# Design review of a minibinder against a PadR regulator

A tyrosine stands out from one helix of the target site, with a small alanine and glycine about a turn away and a run of basic residues nearby. The target was a PadR N-terminal domain-containing transcription regulator from Bacillota, possibly just one domain of the full protein.

Target sequence: MTDKDTPLTEAVYYILLALRKPNHGYGIIQEVERLTGGRVMLGAGTLYGAIQTLEKKMWIEIYSVDTASRKKKEYVITDRGRAAFEAERARLKELLRNAELMEELE

Starting binder: SEEEIRQRKLKKFFKEQKFEDVEPMIKELKSKIGKVTKEEADEYEDRMFFYVAFLDLIIKKTKDEEVRKQAKELKKEMEDLVKELKEEVKNQ

Computed backbone of the complex, before any changes:
Amino acid sequence: MTDKDTPLTEAVYYILLALRKPNHGYGIIQEVERLTGGRVMLGAGTLYGAIQTLEKKMWIEIYSVDTASRKKKEYVITDRGRAAFEAERARLKELLRNAELMEELE
Amino acid sequence: SEEEIRQRKLKKFFKEQKFEDVEPMIKELKSKIGKVTKEEADEYEDRMFFYVAFLDLIIKKTKDEEVRKQAKELKKEMEDLVKELKEEVKNQ
């Protein structure tokens, strides 16, 4: 994991969060909308492009519950994806902490 | 009221996103009629499910019947186009 993988876009951050458990396109859009109170609404093209990119980075992988009939693909975060997510989370915590320290010195 | 203003903004957003995300996909599907391999048709079907998921969310959430009707029409058109691509390659 390198510094060039941070900061994550807000969309990527929430997509990885939604993929902590196996999920498909409809579920990802719904989860991000629910988590953000409607502030973040992923467009279909944006989600598709992000999924392709994250899969190429090996940050997510296909998690398929195969049946006799073809259905929606599900994806899930990998250990690499978790590392990228946690690096960004740590960066955000540092930013918040530093802002709070400045308020305390006033 | 603030809720009325918020709902108006959400309605405008869904309308704009419908055109930005969906219309180019429909145009692309139309351009592939007669030109697609079986693998490509399967890939378009997988891609379609992201667009259908987006349209289904709009259909469920919108309070504007005109937006709902338009989303349903776009969903049907996309499904019909992908079905046509899949039927086209069935005998290849």

All structures and outcomes here were computed, and experiments might show something different. Each variant added swaps to the template, meaning the best binder at that point, and was compared with it.

## The second helix and the target's central surface

The first variant combined E45K and R47L in the binder's second helix, where Glu45 had grazed target Arg70 and Arg47 had rested against target Tyr48. In this binder, the pair was predicted to reduce binding sharply, and no reliable bound structure emerged. Leucine may have been too short to cover the tyrosine, while lysine may have been repelled by the target arginine.

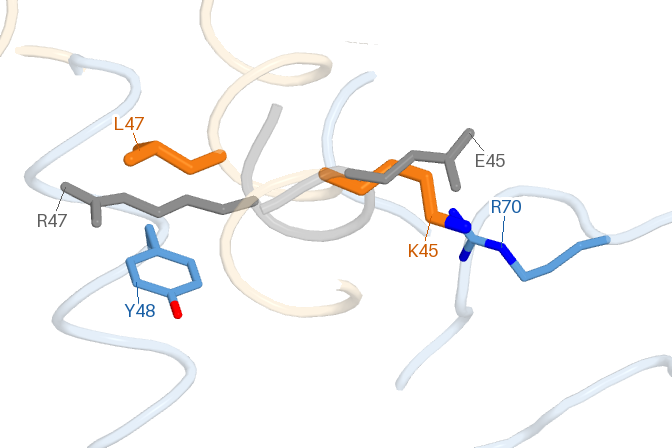
R47L and E45K are overlaid on the template's pose near target Tyr48 and Arg70, with old side chains gray, new ones orange and target residues blue. The close-ups each come from a single predicted structure, whose polar contacts are dashed; a bond that most other predictions lack is treated as absent in the text.

F50V came with K61H. Binder Phe50 had nestled among target Gly25, Leu47, Tyr48 and Ile51, while Lys61 only brushed target Glu33. With these swaps introduced, binding was expected to weaken greatly. The binder could not be placed with confidence, perhaps because a short, branched valine left that hydrophobic pocket underfilled.

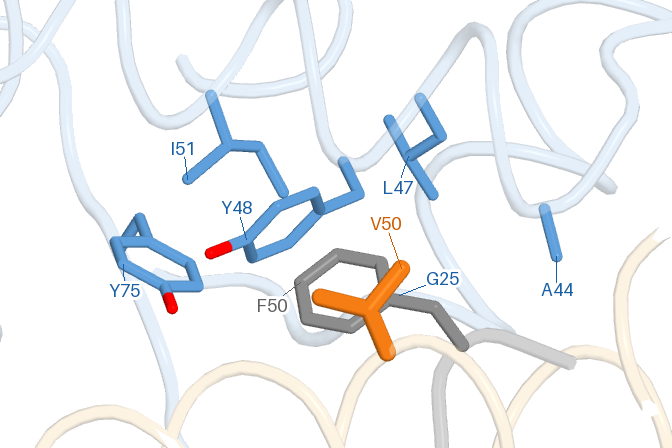
F50V is shown among target Gly25, Leu47, Tyr48 and Ile51.

F50L and F54L replaced both the pocket phenylalanine and binder Phe54, which had lain over target Gly43 and Ala44. Once both leucines were in the sequence, predicted affinity was far lower, and the binding geometry was uncertain. Leucine preserves hydrophobicity, so a ring's size or flatness probably mattered at one or both positions.

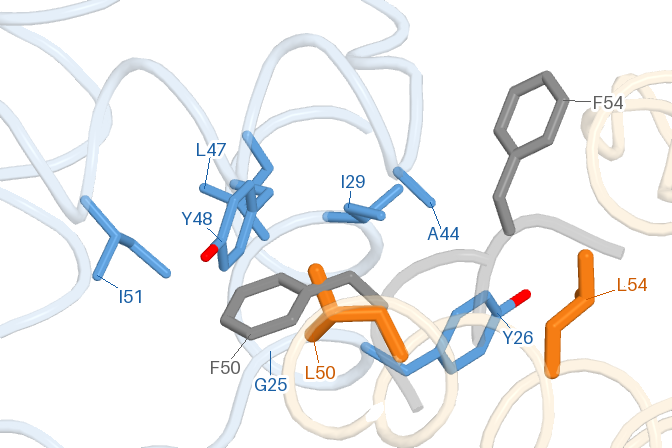
F50L and F54L appear with target Gly25, Ala44, Leu47 and Tyr48.

R47I and K60I removed the binder's arginine against target Tyr48 and a lysine at the fringe of target Tyr26 and Gln30. Under these swaps, computed affinity went down steeply, leaving no dependable contacts to inspect. Arginine can lay its long chain and flat tip along an aromatic ring, which isoleucine may have failed to imitate.

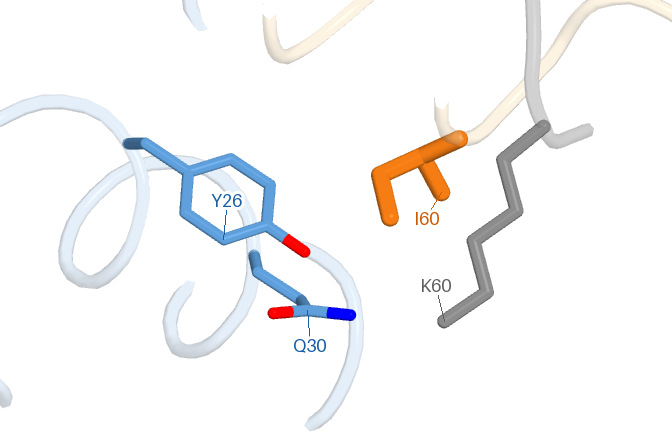
K60I is drawn beside target Tyr26 and Gln30.

D46N neutralized binder Asp46, which had formed a salt bridge with target Lys73, and F54Y added a hydroxyl to the ring over target Gly43 and Ala44. In modelled binding, this variant was improved, and it became the template. Asn46 still leaned on target Lys73 without the charge pair, and Tyr54 kept the old ring's partners. These contacts did not explain the gain or show which swap produced it.

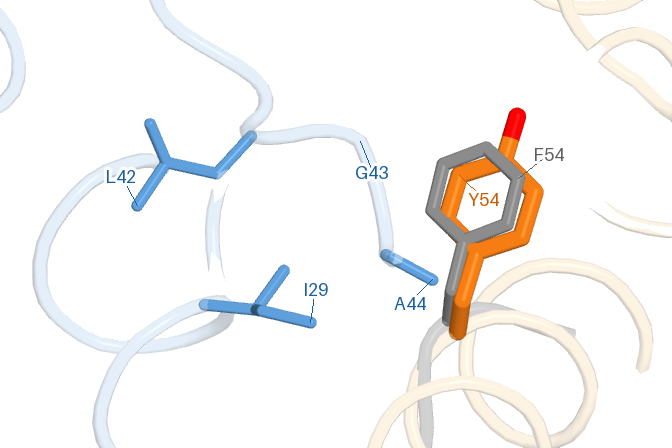
F54Y is shown with target Ile29, Leu42, Gly43 and Ala44.

F50M changed the ring in the pocket, and K61R changed a binder lysine that now formed a salt bridge with target Glu33. Against the target, this variant was predicted to perform far worse than the template, with no trustworthy placement. Since arginine retained the positive charge, the flexible methionine seemed the likelier cause.

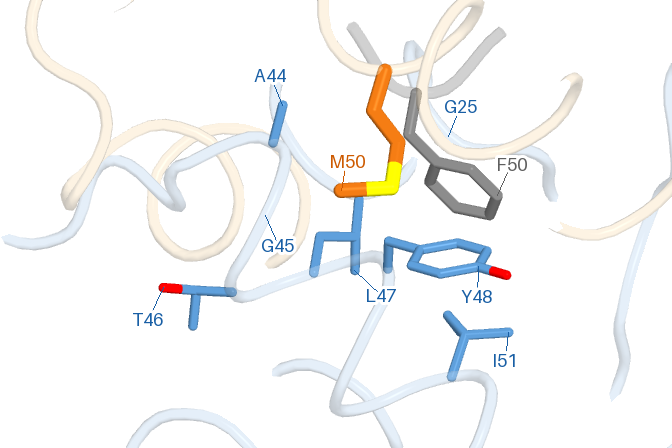
F50M is overlaid on the template's pose among target Gly25, Leu47, Tyr48 and Ile51.

## Polar contacts around the centre

D21N, R47K and D56L were made together. Binder Asp21, in the first helix, had hydrogen-bonded to the backbone of target Ala44 and Gly45, while Arg47 met target Tyr48 and Asp56 met target Tyr26. In this binder, the swaps reduced predicted binding severely, and the complex was poorly defined. Asparagine is a weaker hydrogen-bond acceptor than aspartate, and lysine lacks arginine's flat tip, but any of the three could have been responsible.

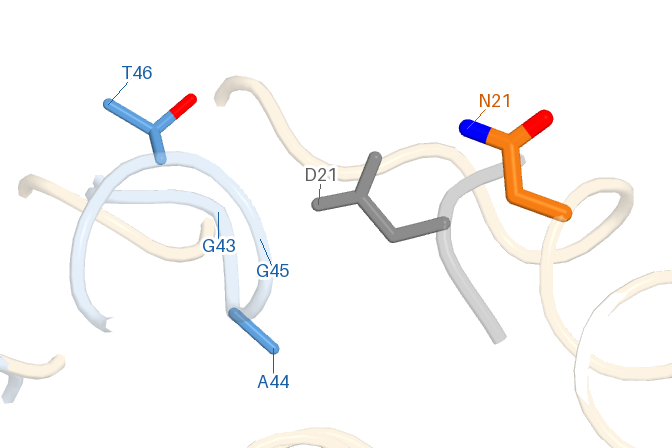
D21N is overlaid on the template's pose beside target Gly43, Ala44, Gly45 and Thr46.

E43L replaced a binder glutamate hydrogen-bonded to target Tyr48, and F50M again replaced the pocket ring. With both introduced, binding was expected to weaken markedly. No convincing bound arrangement was found. A leucine side chain cannot hydrogen-bond, so the pair may have loosened the hold on that tyrosine from both positions.

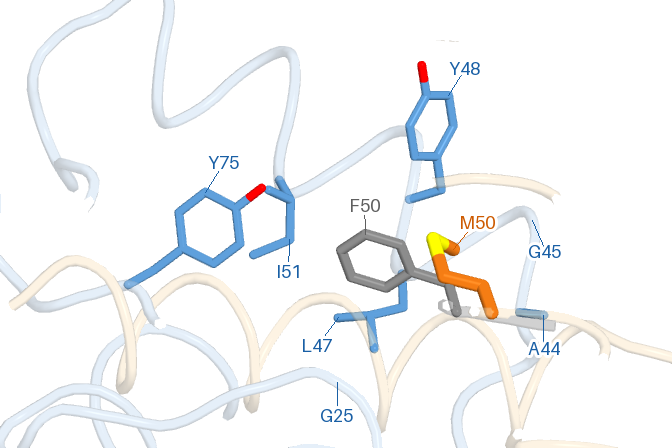
F50M is laid onto the template's pose near target Leu47, Tyr48, Ile51 and Tyr75.

## The target's basic loop and strand

N46D reversed the earlier swap beside target Lys73, and K76E changed a third-helix binder residue with no lasting target contact. Once these were in the sequence, computed affinity was lower, so Asn46 stayed. The salt bridge had returned, and binder Phe49 had gained contact with target Arg70. The charge pair may not have repaid the cost of stripping water from aspartate, though K76E could also have acted indirectly.

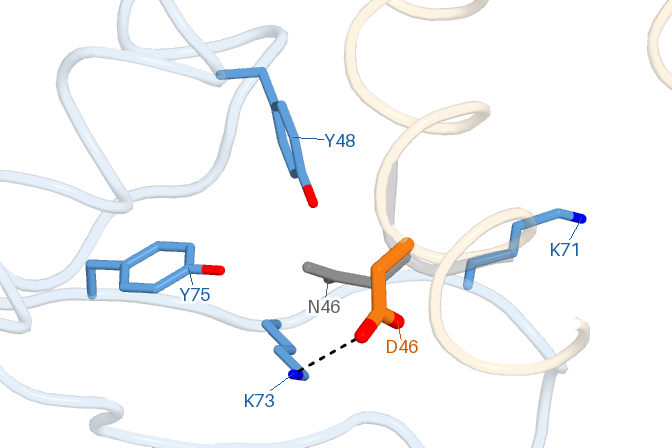
N46D appears with target Tyr48, Lys71, Lys73 and Tyr75.

F49L was combined with L74A and K83D. Binder Phe49 had lain against target Lys71 and Lys72, whereas Leu74 and Lys83, in the binder's third helix, had no regular partner on the target. Under these swaps, predicted affinity went up substantially, and all three entered the template.

Leu49 now touched target Arg70 and Lys72, and Asp83 formed a salt bridge with that arginine. Binder Glu45 also paired with it, and binder Met48 settled alongside. Surrounding the arginine with acidic groups for its charge and hydrophobic groups for its stem plausibly drove the gain, although no swap was tested alone. Ala74 stayed out of the interface.

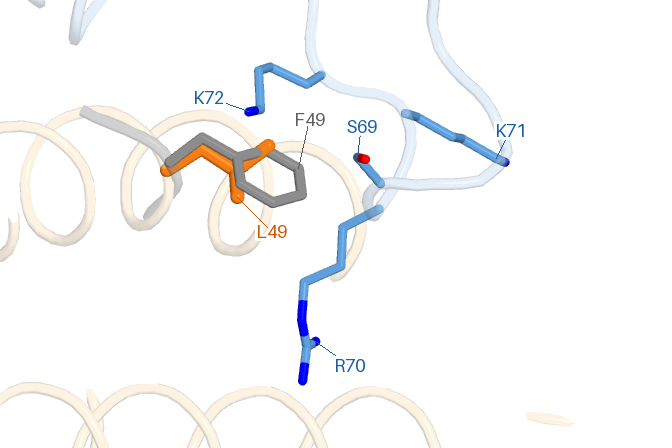
F49L is shown beside target Ser69, Arg70, Lys71 and Lys72.

## The face of the second helix and its flanks

F19I changed a first-helix binder residue without steady target contact, and K60M changed the lysine skimming target Tyr26 and Gln30. In modelled binding, the variant was badly impaired. Ile19 remained unengaged and Met60 only grazed target Tyr26, while binder Asp56 lost that tyrosine and Glu45 lost its close packing with target Arg70. The damage may therefore have come through small shifts elsewhere in the interface.

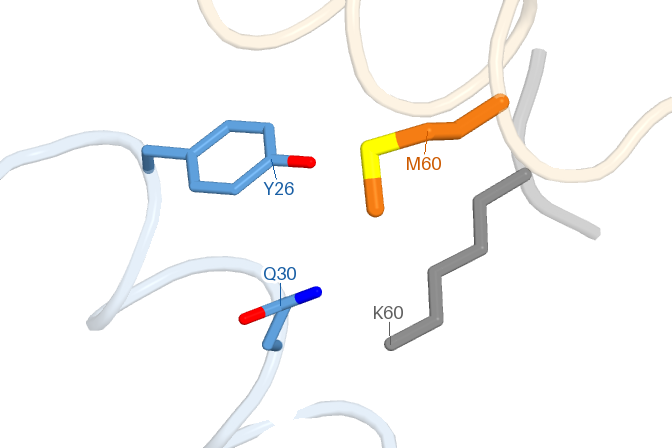
K60M is drawn near target Tyr26 and Gln30.

F50Y added a hydroxyl to the pocket ring, and Y51A trimmed the binder tyrosine resting on target Ala44. Against the target, this variant was computed to fare much worse than the template. Tyr50 kept the pocket contacts, but Ala51 scarcely reached target Ala44, and binder Glu45 lost its salt bridge. Burying a hydroxyl, removing the neighbouring ring, or both could account for the loss.

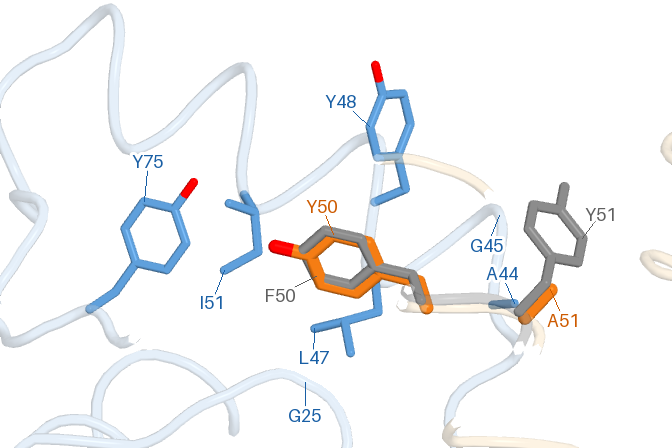
F50Y and Y51A appear among target Gly25, Ala44, Leu47, Tyr48 and Ile51.

E45R replaced the glutamate paired with target Arg70, and Y54K replaced the ring covering target Gly43 and Ala44. In this binder, the swaps cut predicted binding drastically, and its position on the target became uncertain. Likely causes were repulsion between the arginines and the loss of a flat surface over the small target residues.

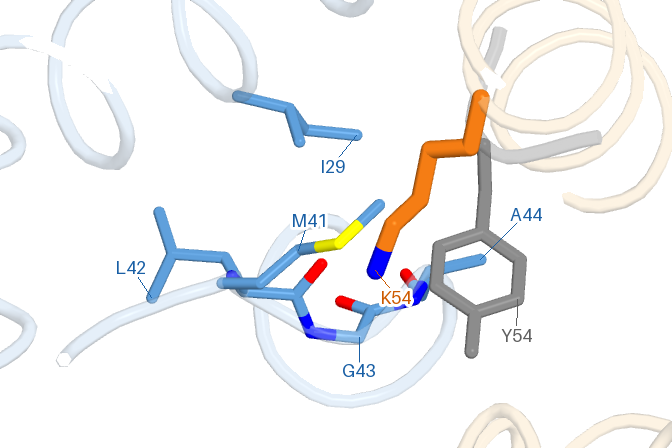
Y54K is overlaid on the template's pose near target Met41, Leu42, Gly43 and Ala44.

L49D and L57I changed two binder leucines, the first against target Arg70 and Lys72, the second against target Tyr26, Ile29 and Gln30. With these introduced, binding was expected to weaken. Asp49 kept only target Lys72 and formed no salt bridge. Ile57 added target Met41, and binder Tyr54 reached target Ile29 and Leu42, yet the extra contacts brought no net benefit. Position 49 may have needed a hydrophobic side chain despite its basic surroundings.

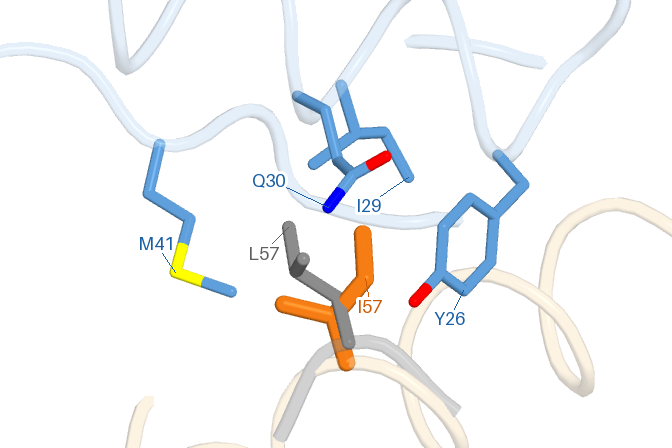
L57I is shown with target Tyr26, Ile29, Gln30 and Met41.

E20P came with A53L. Binder Glu20, in the first helix, had touched target Gly43 and Ala44 and hydrogen-bonded to the backbone of target Ala44 and Gly45. Binder Ala53 had sat against target Gly25 and Tyr26. Once both swaps were present, modelled affinity was far lower.

Pro20 made no lasting contact. Leu53 and Tyr54 reached target Ile29, and Tyr54 hydrogen-bonded to the backbone of target Leu42, but binder Phe50 left target Gly25 and Met48 left target Arg70. The larger leucine may have wedged the helix aside, compounding the loss of the glutamate's hydrogen bonds.

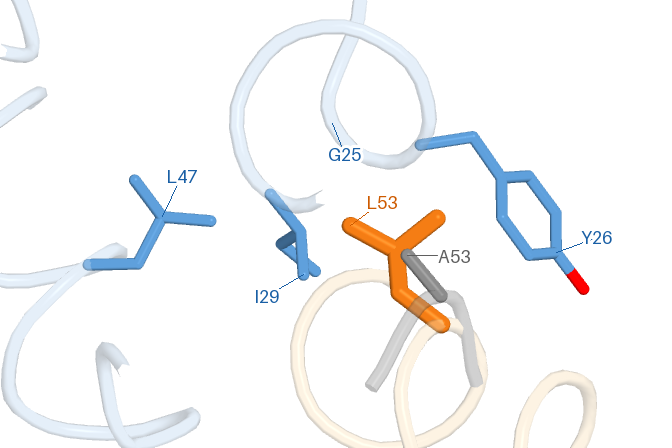
A53L appears beside target Gly25, Tyr26, Ile29 and Leu47.

R47K and A53I changed the arginine on target Tyr48 and the alanine against target Gly25 and Tyr26. Under this pair, predicted affinity fell sharply, with no credible bound structure. Crowding at position 53 would fit both enlargements tried there, although every variant lacking Arg47 had also fared poorly.

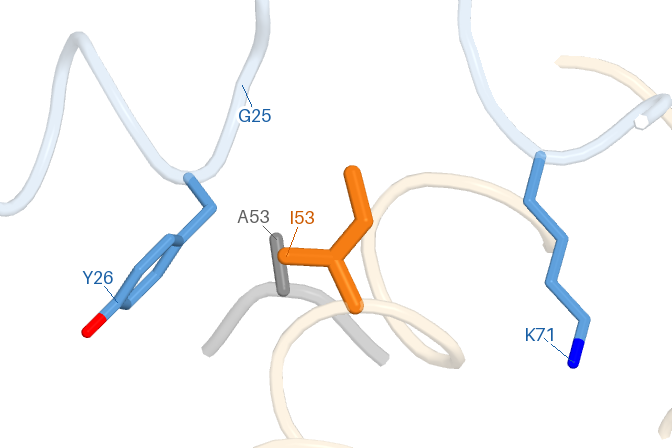
A53I is drawn with target Gly25, Tyr26 and Lys71.

## The outer edges of the site

F19K put a charge at the binder's noncontacting position 19, and L57F enlarged the leucine against target Tyr26, Ile29 and Gln30. In computed binding, the variant was improved, and it became the template. Phe57 kept those partners and extended to target Glu33, while binder Phe13 gained target Gly43. Broader coverage of the target helix was a plausible reason, though Lys19, still without a steady partner, could have helped indirectly.

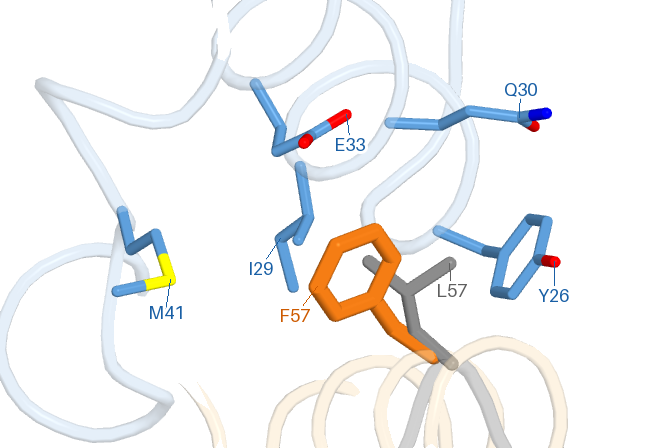
L57F is shown near target Tyr26, Ile29, Gln30 and Glu33.

L49Y, Y54F and F57L changed the leucine on target Arg70 and Lys72, the tyrosine over target Gly43 and Ala44, and the ring reaching target Glu33. Against the target, this variant was predicted to perform worse than the template. Tyr49 added hydrogen bonds to the backbone of target Ser69 and Arg70, and Phe54 kept its position's contacts. However, Leu57 lost target Glu33, Phe13 lost target Gly43, and Met48 lost target Arg70. The new hydrogen bonds apparently did not make up for the lost packing.

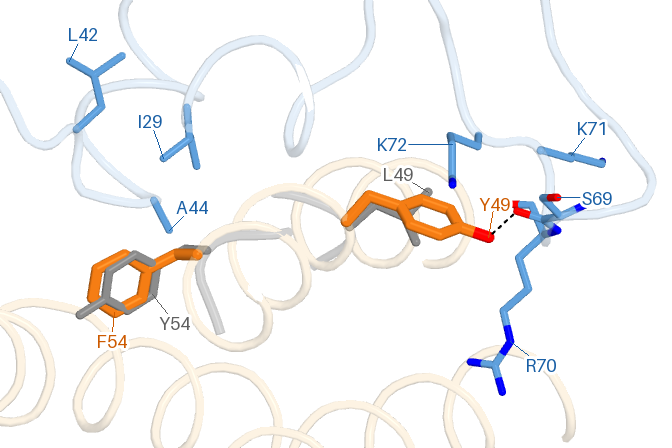
L49Y and Y54F appear with target Leu42, Ala44, Ser69, Arg70 and Lys72.

## The whole interface

The best design was the template established by F19K and L57F, which also carried D46N, F49L, F54Y, L74A and K83D. It was predicted to bind far better than the starting binder, with a confidently modelled interface.

Final binder: SEEEIRQRKLKKFFKEQKKEDVEPMIKELKSKIGKVTKEEADEYENRMLFYVAYLDFIIKKTKDEEVRKQAKEAKKEMEDLVDELKEEVKNQ

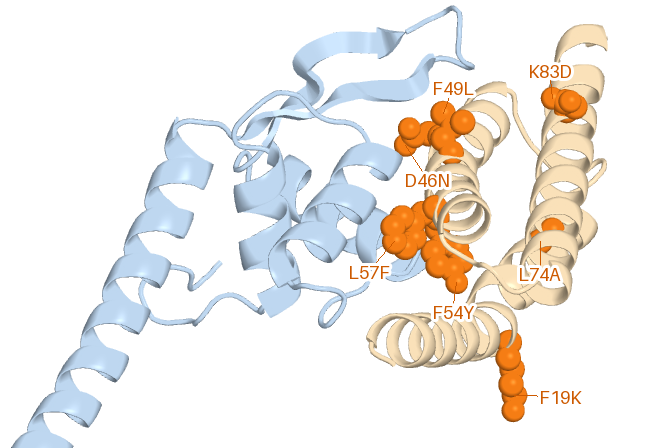
The final complex is shown with the target pale blue, the binder pale orange and side chains that differ from the start as orange spheres.

The predictions favored an aromatic face on the binder's second helix: Phe50 in the pocket of target Gly25, Leu47, Tyr48, Ile51 and Tyr75, Tyr51 and Tyr54 around target Ala44, and Phe57 along the target helix from Tyr26 to Glu33, with a small Ala53 between them. Around that face, they favored keeping Arg47 and Glu43 on target Tyr48, neutral Asn46, and acidic residues at binder positions 20 and 21 near the target backbone. Target Arg70 was best served by acidic Glu45 and Asp83 together with hydrophobic Met48 and Leu49. Binder Phe13 on target Met41 and binder Arg6 paired with target Glu33 also belonged to the interface, but were never varied.

The predictions argued against nonaromatic residues at binder positions 50 and 54, bulk at 53, positive charge at 45, aspartate at 49 and replacement of Arg47. Because every variant combined swaps, each of these preferences remained an inference.